The target is a sigma-70 family RNA polymerase sigma factor from Actinomycetota.

Target sequence: MSTPQPDRERRFRTLHDDTYVDVLRFAQRRVHPSHAEDVVADAFLVAWRRLDQVPRKPDDARAWLFGIARHCLLNAQRGLKRHDALAVRIAETAPAVAAGPAEDEGVVRRLELAAAWHALSPAEQETLALCVFDDLTSAQAARVLGITAAAFRIRLLRARRALRRRLEPAPTPPVPAPAPTRLEARS

Starting minibinder: SSEEFEKVYERMLELYKAGGSPQEFNQAMLDAYAIKLQADDDDPEARRLFKRIQKLYRKIMRKMP

Predicted complex (target, then binder):
Amino acid sequence: MSTPQPDRERRFRTLHDDTYVDVLRFAQRRVHPSHAEDVVADAFLVAWRRLDQVPRKPDDARAWLFGIARHCLLNAQRGLKRHDALAVRIAETAPAVAAGPAEDEGVVRRLELAAAWHALSPAEQETLALCVFDDLTSAQAARVLGITAAAFRIRLLRARRALRRRLEPAPTPPVPAPAPTRLEARS
Amino acid sequence: SSEEFEKVYERMLELYKAGGSPQEFNQAMLDAYAIKLQADDDDPEARRLFKRIQKLYRKIMRKMP
């Protein structure tokens, strides 16, 4: 038998308060920031409608909401030519090169990571993001994508390899030591 | 490495005690992500520390607007 309406509203409010920031960050990484709050609102409307399906464990409830938000994001992207993966921006989670001194090793490393990330396919970005940015287990991430946990682990392994290859220097650098700063680089 | 994560965790704790801004917490979390994305070791301590950093970050950010 269904629960009373006041209990349902309290359960929803608790879910919303516990997960709102996580769902907002999830959306912000996947859609232009001006649209992220609309996606979050749509996701929680769906969650309200399907509240009887929410997992009892908080981490599983969070993953369940990410699955709903992903569906809302796919629908909002206006029939992308390829809907099987959502690109993920690292810029929301890494400073967009608002860097201190150029000699800072941390700044250079962040810039190199951002470039490598941008070169990844949307599927590679999404696979890594679900595990690292969204802090999902392979089982949870697999449920978000609608695949098996074993399939997700294979994708994760391949995506990590792809990122590492892009962080490695080319085997033969095209220009070993150009002198682009001619003695008069800028006035 | 677990040493790099320890430094980020300590920095996030110091920011929390000092009343750090959302921007400062975001930058610390991004540094942790950068370390995690590039690491391929299975060091259990590093994994534990990364999860502690993420949990602390989520807790802090929930208390902010």

All structures and binding outcomes here are computed predictions, not measurements.

## Step 1: L30H/K36W

Binder L30 rests on target T93, while K36, also in helix 2, lies against target V132 near the like-charged R160. L30H/K36W is predicted to impair binding and is dropped. The variant cannot be placed reliably, so contacts offer no explanation.

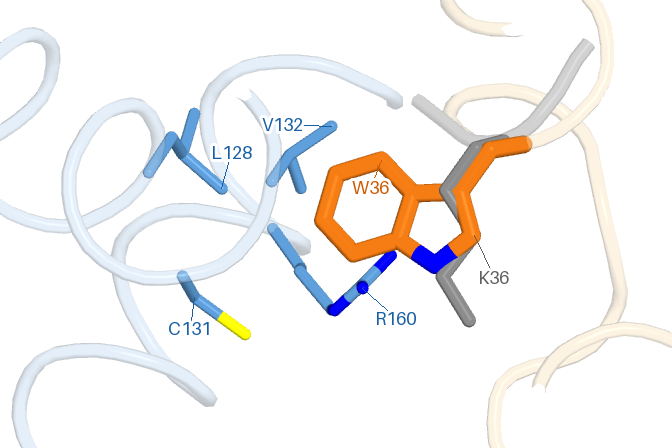
K36W overlaid on the earlier pose near target L128, C131, V132 and R160, with the old side chain gray, the new one orange and target residues blue. Throughout, dashed lines are the polar contacts of just the one model drawn; the text goes by what most predictions agree on, which may be fewer bonds.

## Step 2: L30P/K51E/R62L

This step replaces L30, on target T93, and the binder's helix 3 residues K51 and R62, which graze target D135 and V21. Predicted binding is essentially unchanged, so the starting design stays. P30 meets target A94, E51 has no lasting partner, and L62 brushes target D17 and D18. Light contacts seem to be traded for equally light ones.

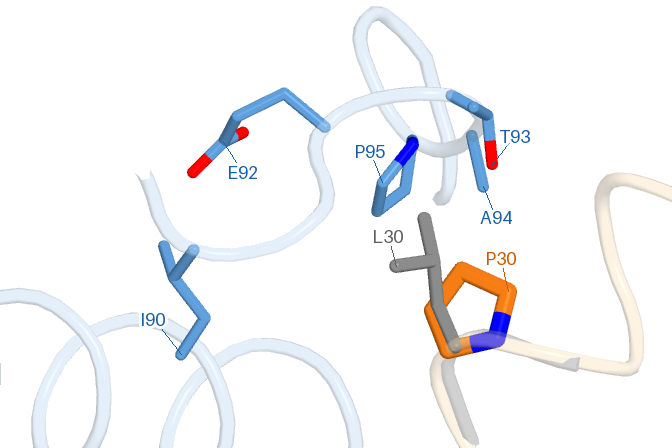
L30P beside target I90, T93, A94 and P95.

## Step 3: E14R/Q23E/Q27L

Binder E14 and Q23 have no steady partners, and Q27 only skims target P95 and R110. E14R/Q23E/Q27L is predicted to improve binding and becomes the incumbent. L27 settles against target A96 and R110, while R14 and E23 stay free. Leucine plausibly suits the alanine and the arginine's nonpolar stem, though its contribution is not isolated.

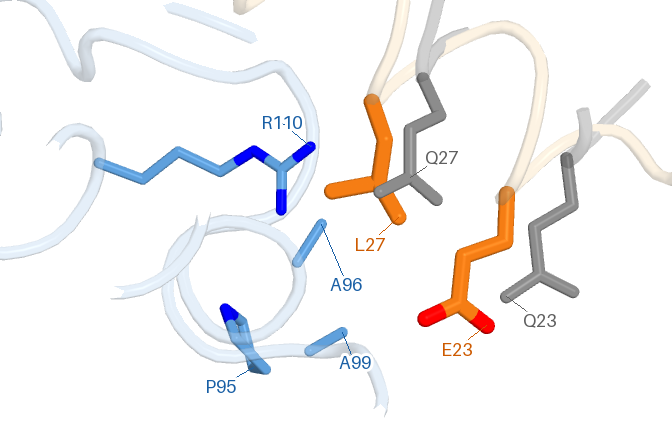
Q27L and Q23E with target P95, A96, A99 and R110.

## Step 4: L30Y/L37W/Q54R

In the incumbent, L30 touches target I90, V97 and R110, and L37 sits among target W117, L128, V132, F133 and L163. Binder Q54 contacts target D135 and hydrogen-bonds to the V132 backbone. Together the edits improve predicted binding, and all are carried forward.

Y30 lies against target I90, A91, R110 and L113 and hydrogen-bonds to the R110 backbone. W37 spans target L113, V132, L163, R164 and L167, with a backbone hydrogen bond to R160. R54 forms salt bridges with target D22 and D135, despite nearby target R62, and binder K36 also pairs with D135. Broader aromatic packing and complementary charge may both help, outweighing a lost salt bridge from binder D40 to target R164.

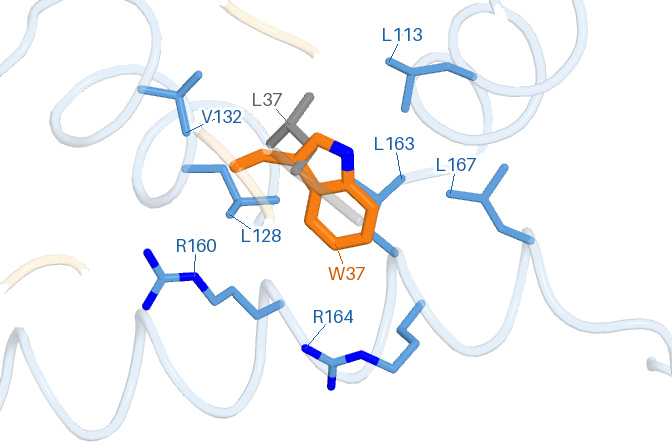
L37W among target L113, V132, R160, L163, R164 and L167.

## Step 5: Y33F/R54I/R58Y

Binder Y33 covers target V132 and F133, R54 pairs with target D22 and D135, and R58 touches target V21 and hydrogen-bonds to the D18 backbone. The edits are predicted to impair binding severely, and the incumbent stands. No dependable pose emerges. Removing two positive charges from an acidic region is a plausible cause, although the missing tyrosine hydroxyl could also matter.

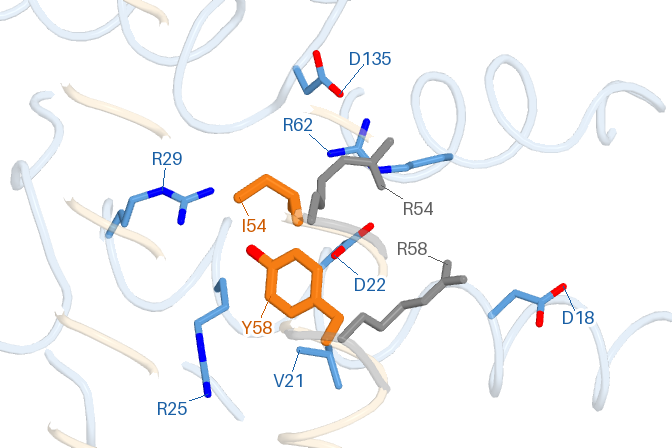
R58Y and R54I overlaid on the earlier pose near target D18, V21, D22 and D135.

## Step 6: K36R/R47F/Y57E

Binder K36 and R47 both form salt bridges with target D135, and Y57 hydrogen-bonds to target R25. Predicted binding is greatly impaired, so the edits are discarded. E57 gains a salt bridge with R25, but F47 finds no stable contact and R36 sits near target R160, a like charge. The new pair apparently cannot replace those lost at D135.

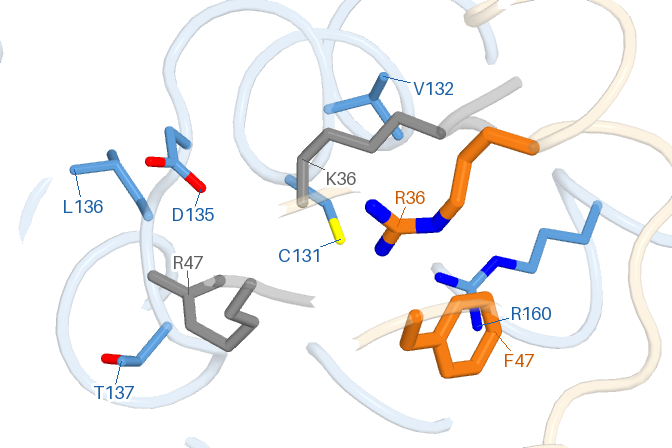
K36R and R47F near target V132, D135 and R160.

## Step 7: R11V/F50R

Binder R11, in helix 1, lies near the like-charged target R110, and F50 leans on target D135. R11V/F50R is predicted to impair binding sharply and is not kept. The binder adopts a different pose, with V11 grazing R110 and R50 unengaged. Losing the phenylalanine's packing may cost more than easing the repulsion gains.

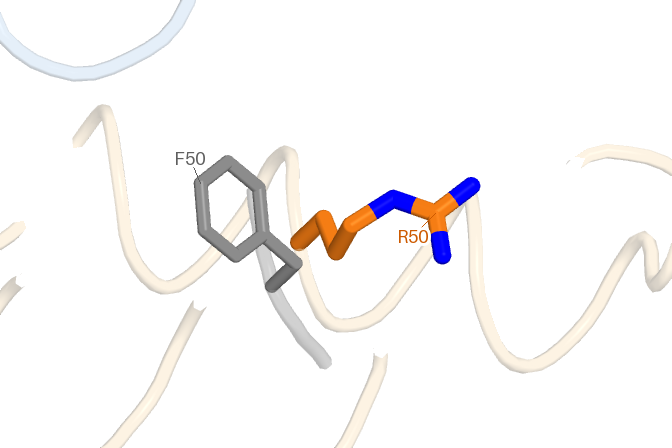
F50R with the old binder laid onto the new pose and no target residue close enough to draw.

## Step 8: R47Q/R58L

These edits replace the binder arginines that meet target D135 and target D18 and V21, respectively. The prediction is a large impairment of binding, leaving the incumbent in place. There is no trustworthy pose to inspect, but helix 3 may need its positive charge to sit against this acidic surface.

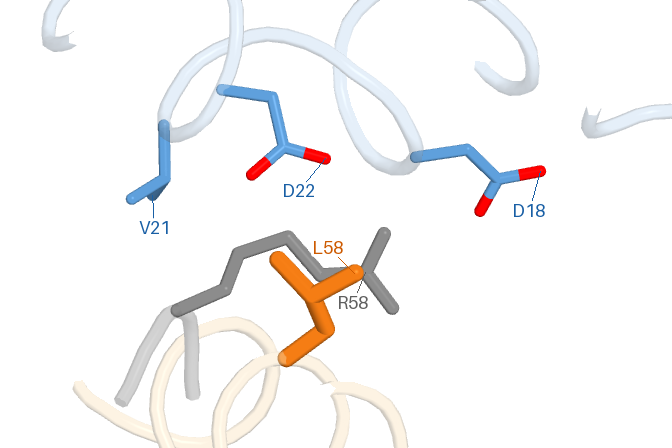
R58L beside target D18, V21 and D22.

## Step 9: L27Q/D40P/R58P

Binder L27 rests on target R110, loop residue D40 brushes target R160, and R58 bonds to the target's D18 backbone. This combination is predicted to impair binding heavily and is set aside. Its placement is uncertain. Proline could distort helix 3 as well as remove a charge, though the other edits may share the blame.

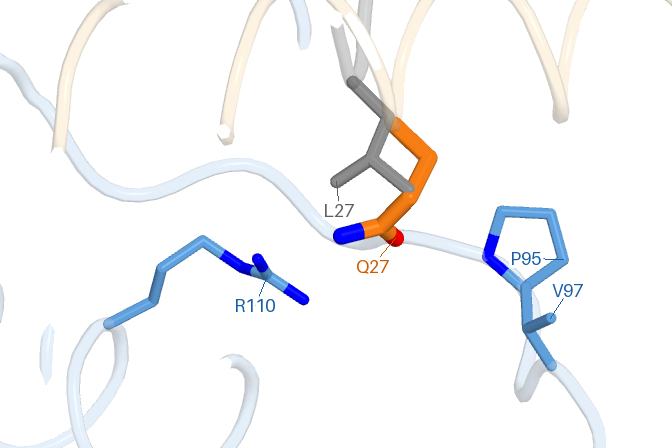
L27Q near target P95, V97 and R110.

## Step 10: Y33W/D41W

Binder Y33 sits on target V132 and F133, while D41, in the loop, only skims target C131, L156 and R160. With both tryptophans, modelled binding is strongly impaired, and neither is retained. W33 keeps the same partners, and W41 spreads over target L128, C131, V132, L156 and R160. Binder K36 loses its packing against target D135, and W37 against target R164, but the contacts do not clearly explain so large a decline.

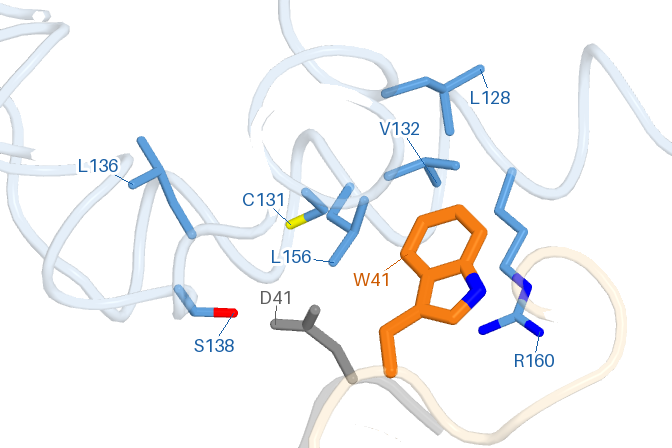
D41W with target L128, C131, V132, L156 and R160.

## Step 11: Y33Q/R58M

Here the binder exchanges Y33, on target V132 and F133, and R58, at target D18 and V21. The pair is predicted to impair binding greatly, so the incumbent holds. No reliable complex results. Glutamine probably covers the hydrophobic patch poorly, and methionine lacks arginine's charge and hydrogen-bond donors.

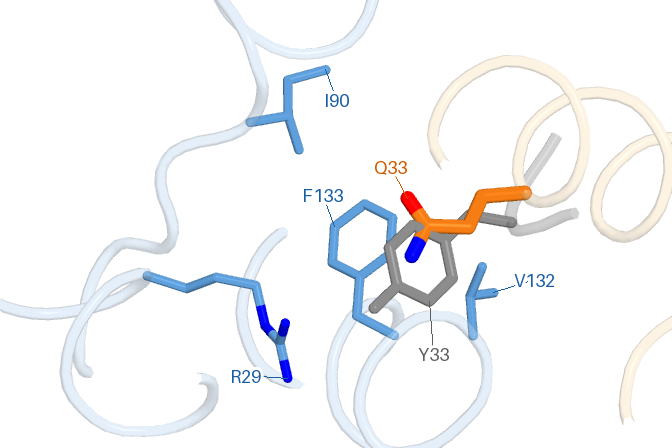
Y33Q near target R29, I90, V132 and F133.

## Step 12: L27G/Y33F/R54V

Binder L27 contacts target R110, Y33 covers target V132 and F133, and R54 bridges target D22 and D135. A severe impairment of predicted binding rules this variant out, and its pose is unresolved. Glycine removes packing and may loosen helix 2. As in step 5, Y33F accompanies the loss of R54, so the hydroxyl's own value remains unknown.

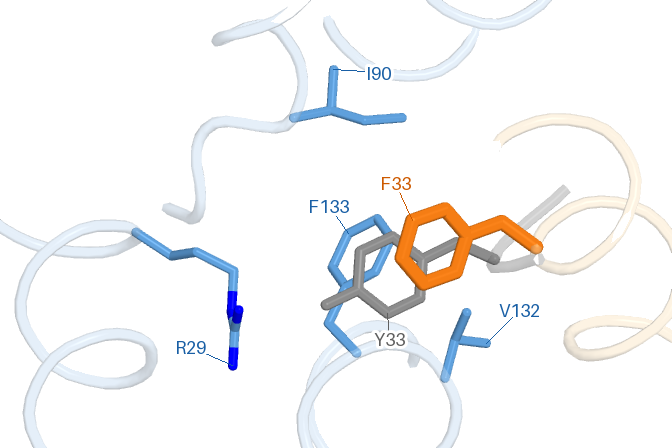
Y33F near target R29, I90, V132 and F133.

## Step 13: Y30D/W37Y/F50Y

Binder Y30 nestles against target I90, A91, R110 and L113, W37 reaches target L163, R164 and L167, and F50 touches target D135. The edits are predicted to impair binding steeply and are rejected. D30 makes only glancing contact, Y37 occupies much the same patch as the earlier leucine, and Y50 hydrogen-bonds to the target's V132 backbone. Binder K51 also loses its salt bridge with target D59. A short acid in a largely nonpolar site is a likely contributor.

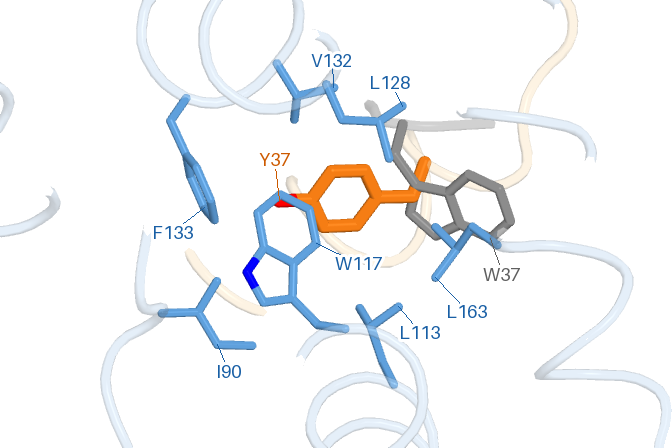
W37Y among target L113, W117, L128, V132, F133 and L163.

## Step 14: L27Y/K36Y/R62Y

Binder L27 lies on target R110, K36 engages target V132 and D135, and binder R62 hydrogen-bonds to the target's D17 backbone. Tyrosine at all three positions greatly impairs predicted binding, and the incumbent remains. The variant has no convincing pose. Added bulk or the missing lysine salt bridge could be responsible.

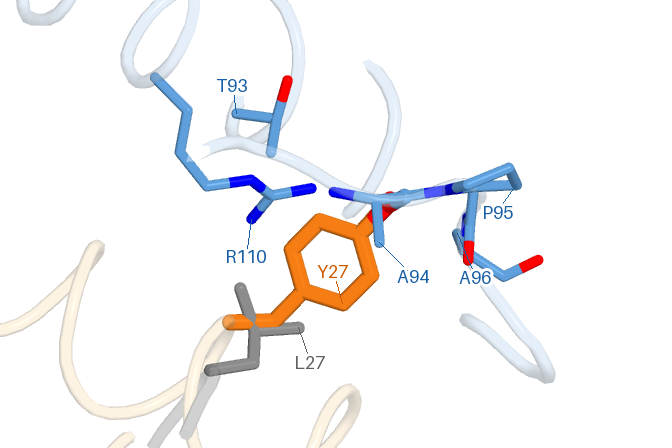
L27Y beside target T93, A94, P95, A96 and R110.

## Step 15: Y57H/R58K

Binder Y57 hydrogen-bonds to target R25, while R58 touches target V21 and bonds to the D18 backbone. Y57H/R58K is predicted to improve binding and is adopted. Both hydrogen bonds survive, and K58 adds a salt bridge with target D22, although binder R62 releases target D17. The new charge pair may explain the gain, but the edits are not tested separately.

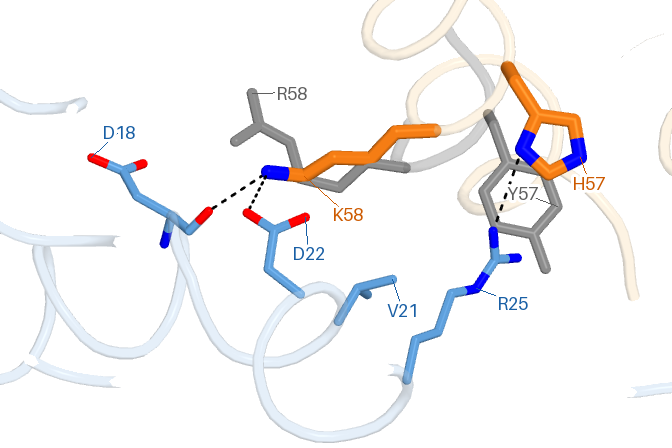
R58K and Y57H with target D18, V21, D22 and R25.

## The resulting design

The best design carries E14R/Q23E/Q27L/L30Y/L37W/Q54R/Y57H/R58K, from steps 3, 4 and 15. Together these edits are predicted to improve binding greatly over the start, with a confidently modelled interface.

Final sequence: SSEEFEKVYERMLRLYKAGGSPEEFNLAMYDAYAIKWQADDDDPEARRLFKRIRKLHKKIMRKMP

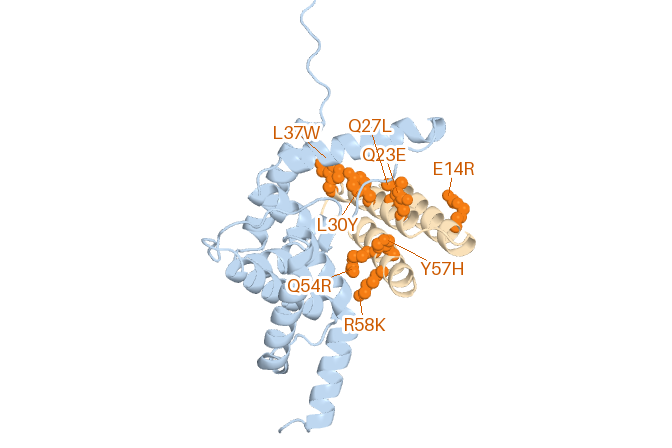
The final complex, with the target pale blue, the binder pale orange and side chains that differ from the start as orange spheres.

## What the predictions favor

Because every step combines edits, preferences at single positions are inferences. On binder helix 2, the predictions favor nonpolar and aromatic packing: leucine at 27 against target R110, tyrosine at 30 against target I90, R110 and L113, and tryptophan at 37 against target L163, R164 and L167. Binder Y33 covers target V132 and F133 and, in the final model, hydrogen-bonds to target R29, while binder D31 pairs with target R110.

Elsewhere they favor positive side chains facing the target's acids: binder K36 and R54 at D135, K51 at D59, and K58 at D22. Binder F50 adds packing on target D135, R47 appears worth retaining, and position 57 suits a hydrogen-bonding partner for target R25.

They disfavor combinations that neutralize binder positions 47, 54 or 58, put an acid at 30, or replace Y33, K36 or F50, even conservatively. Extra bulk in the loop also calls for caution, since broader contact there accompanies much weaker predicted binding.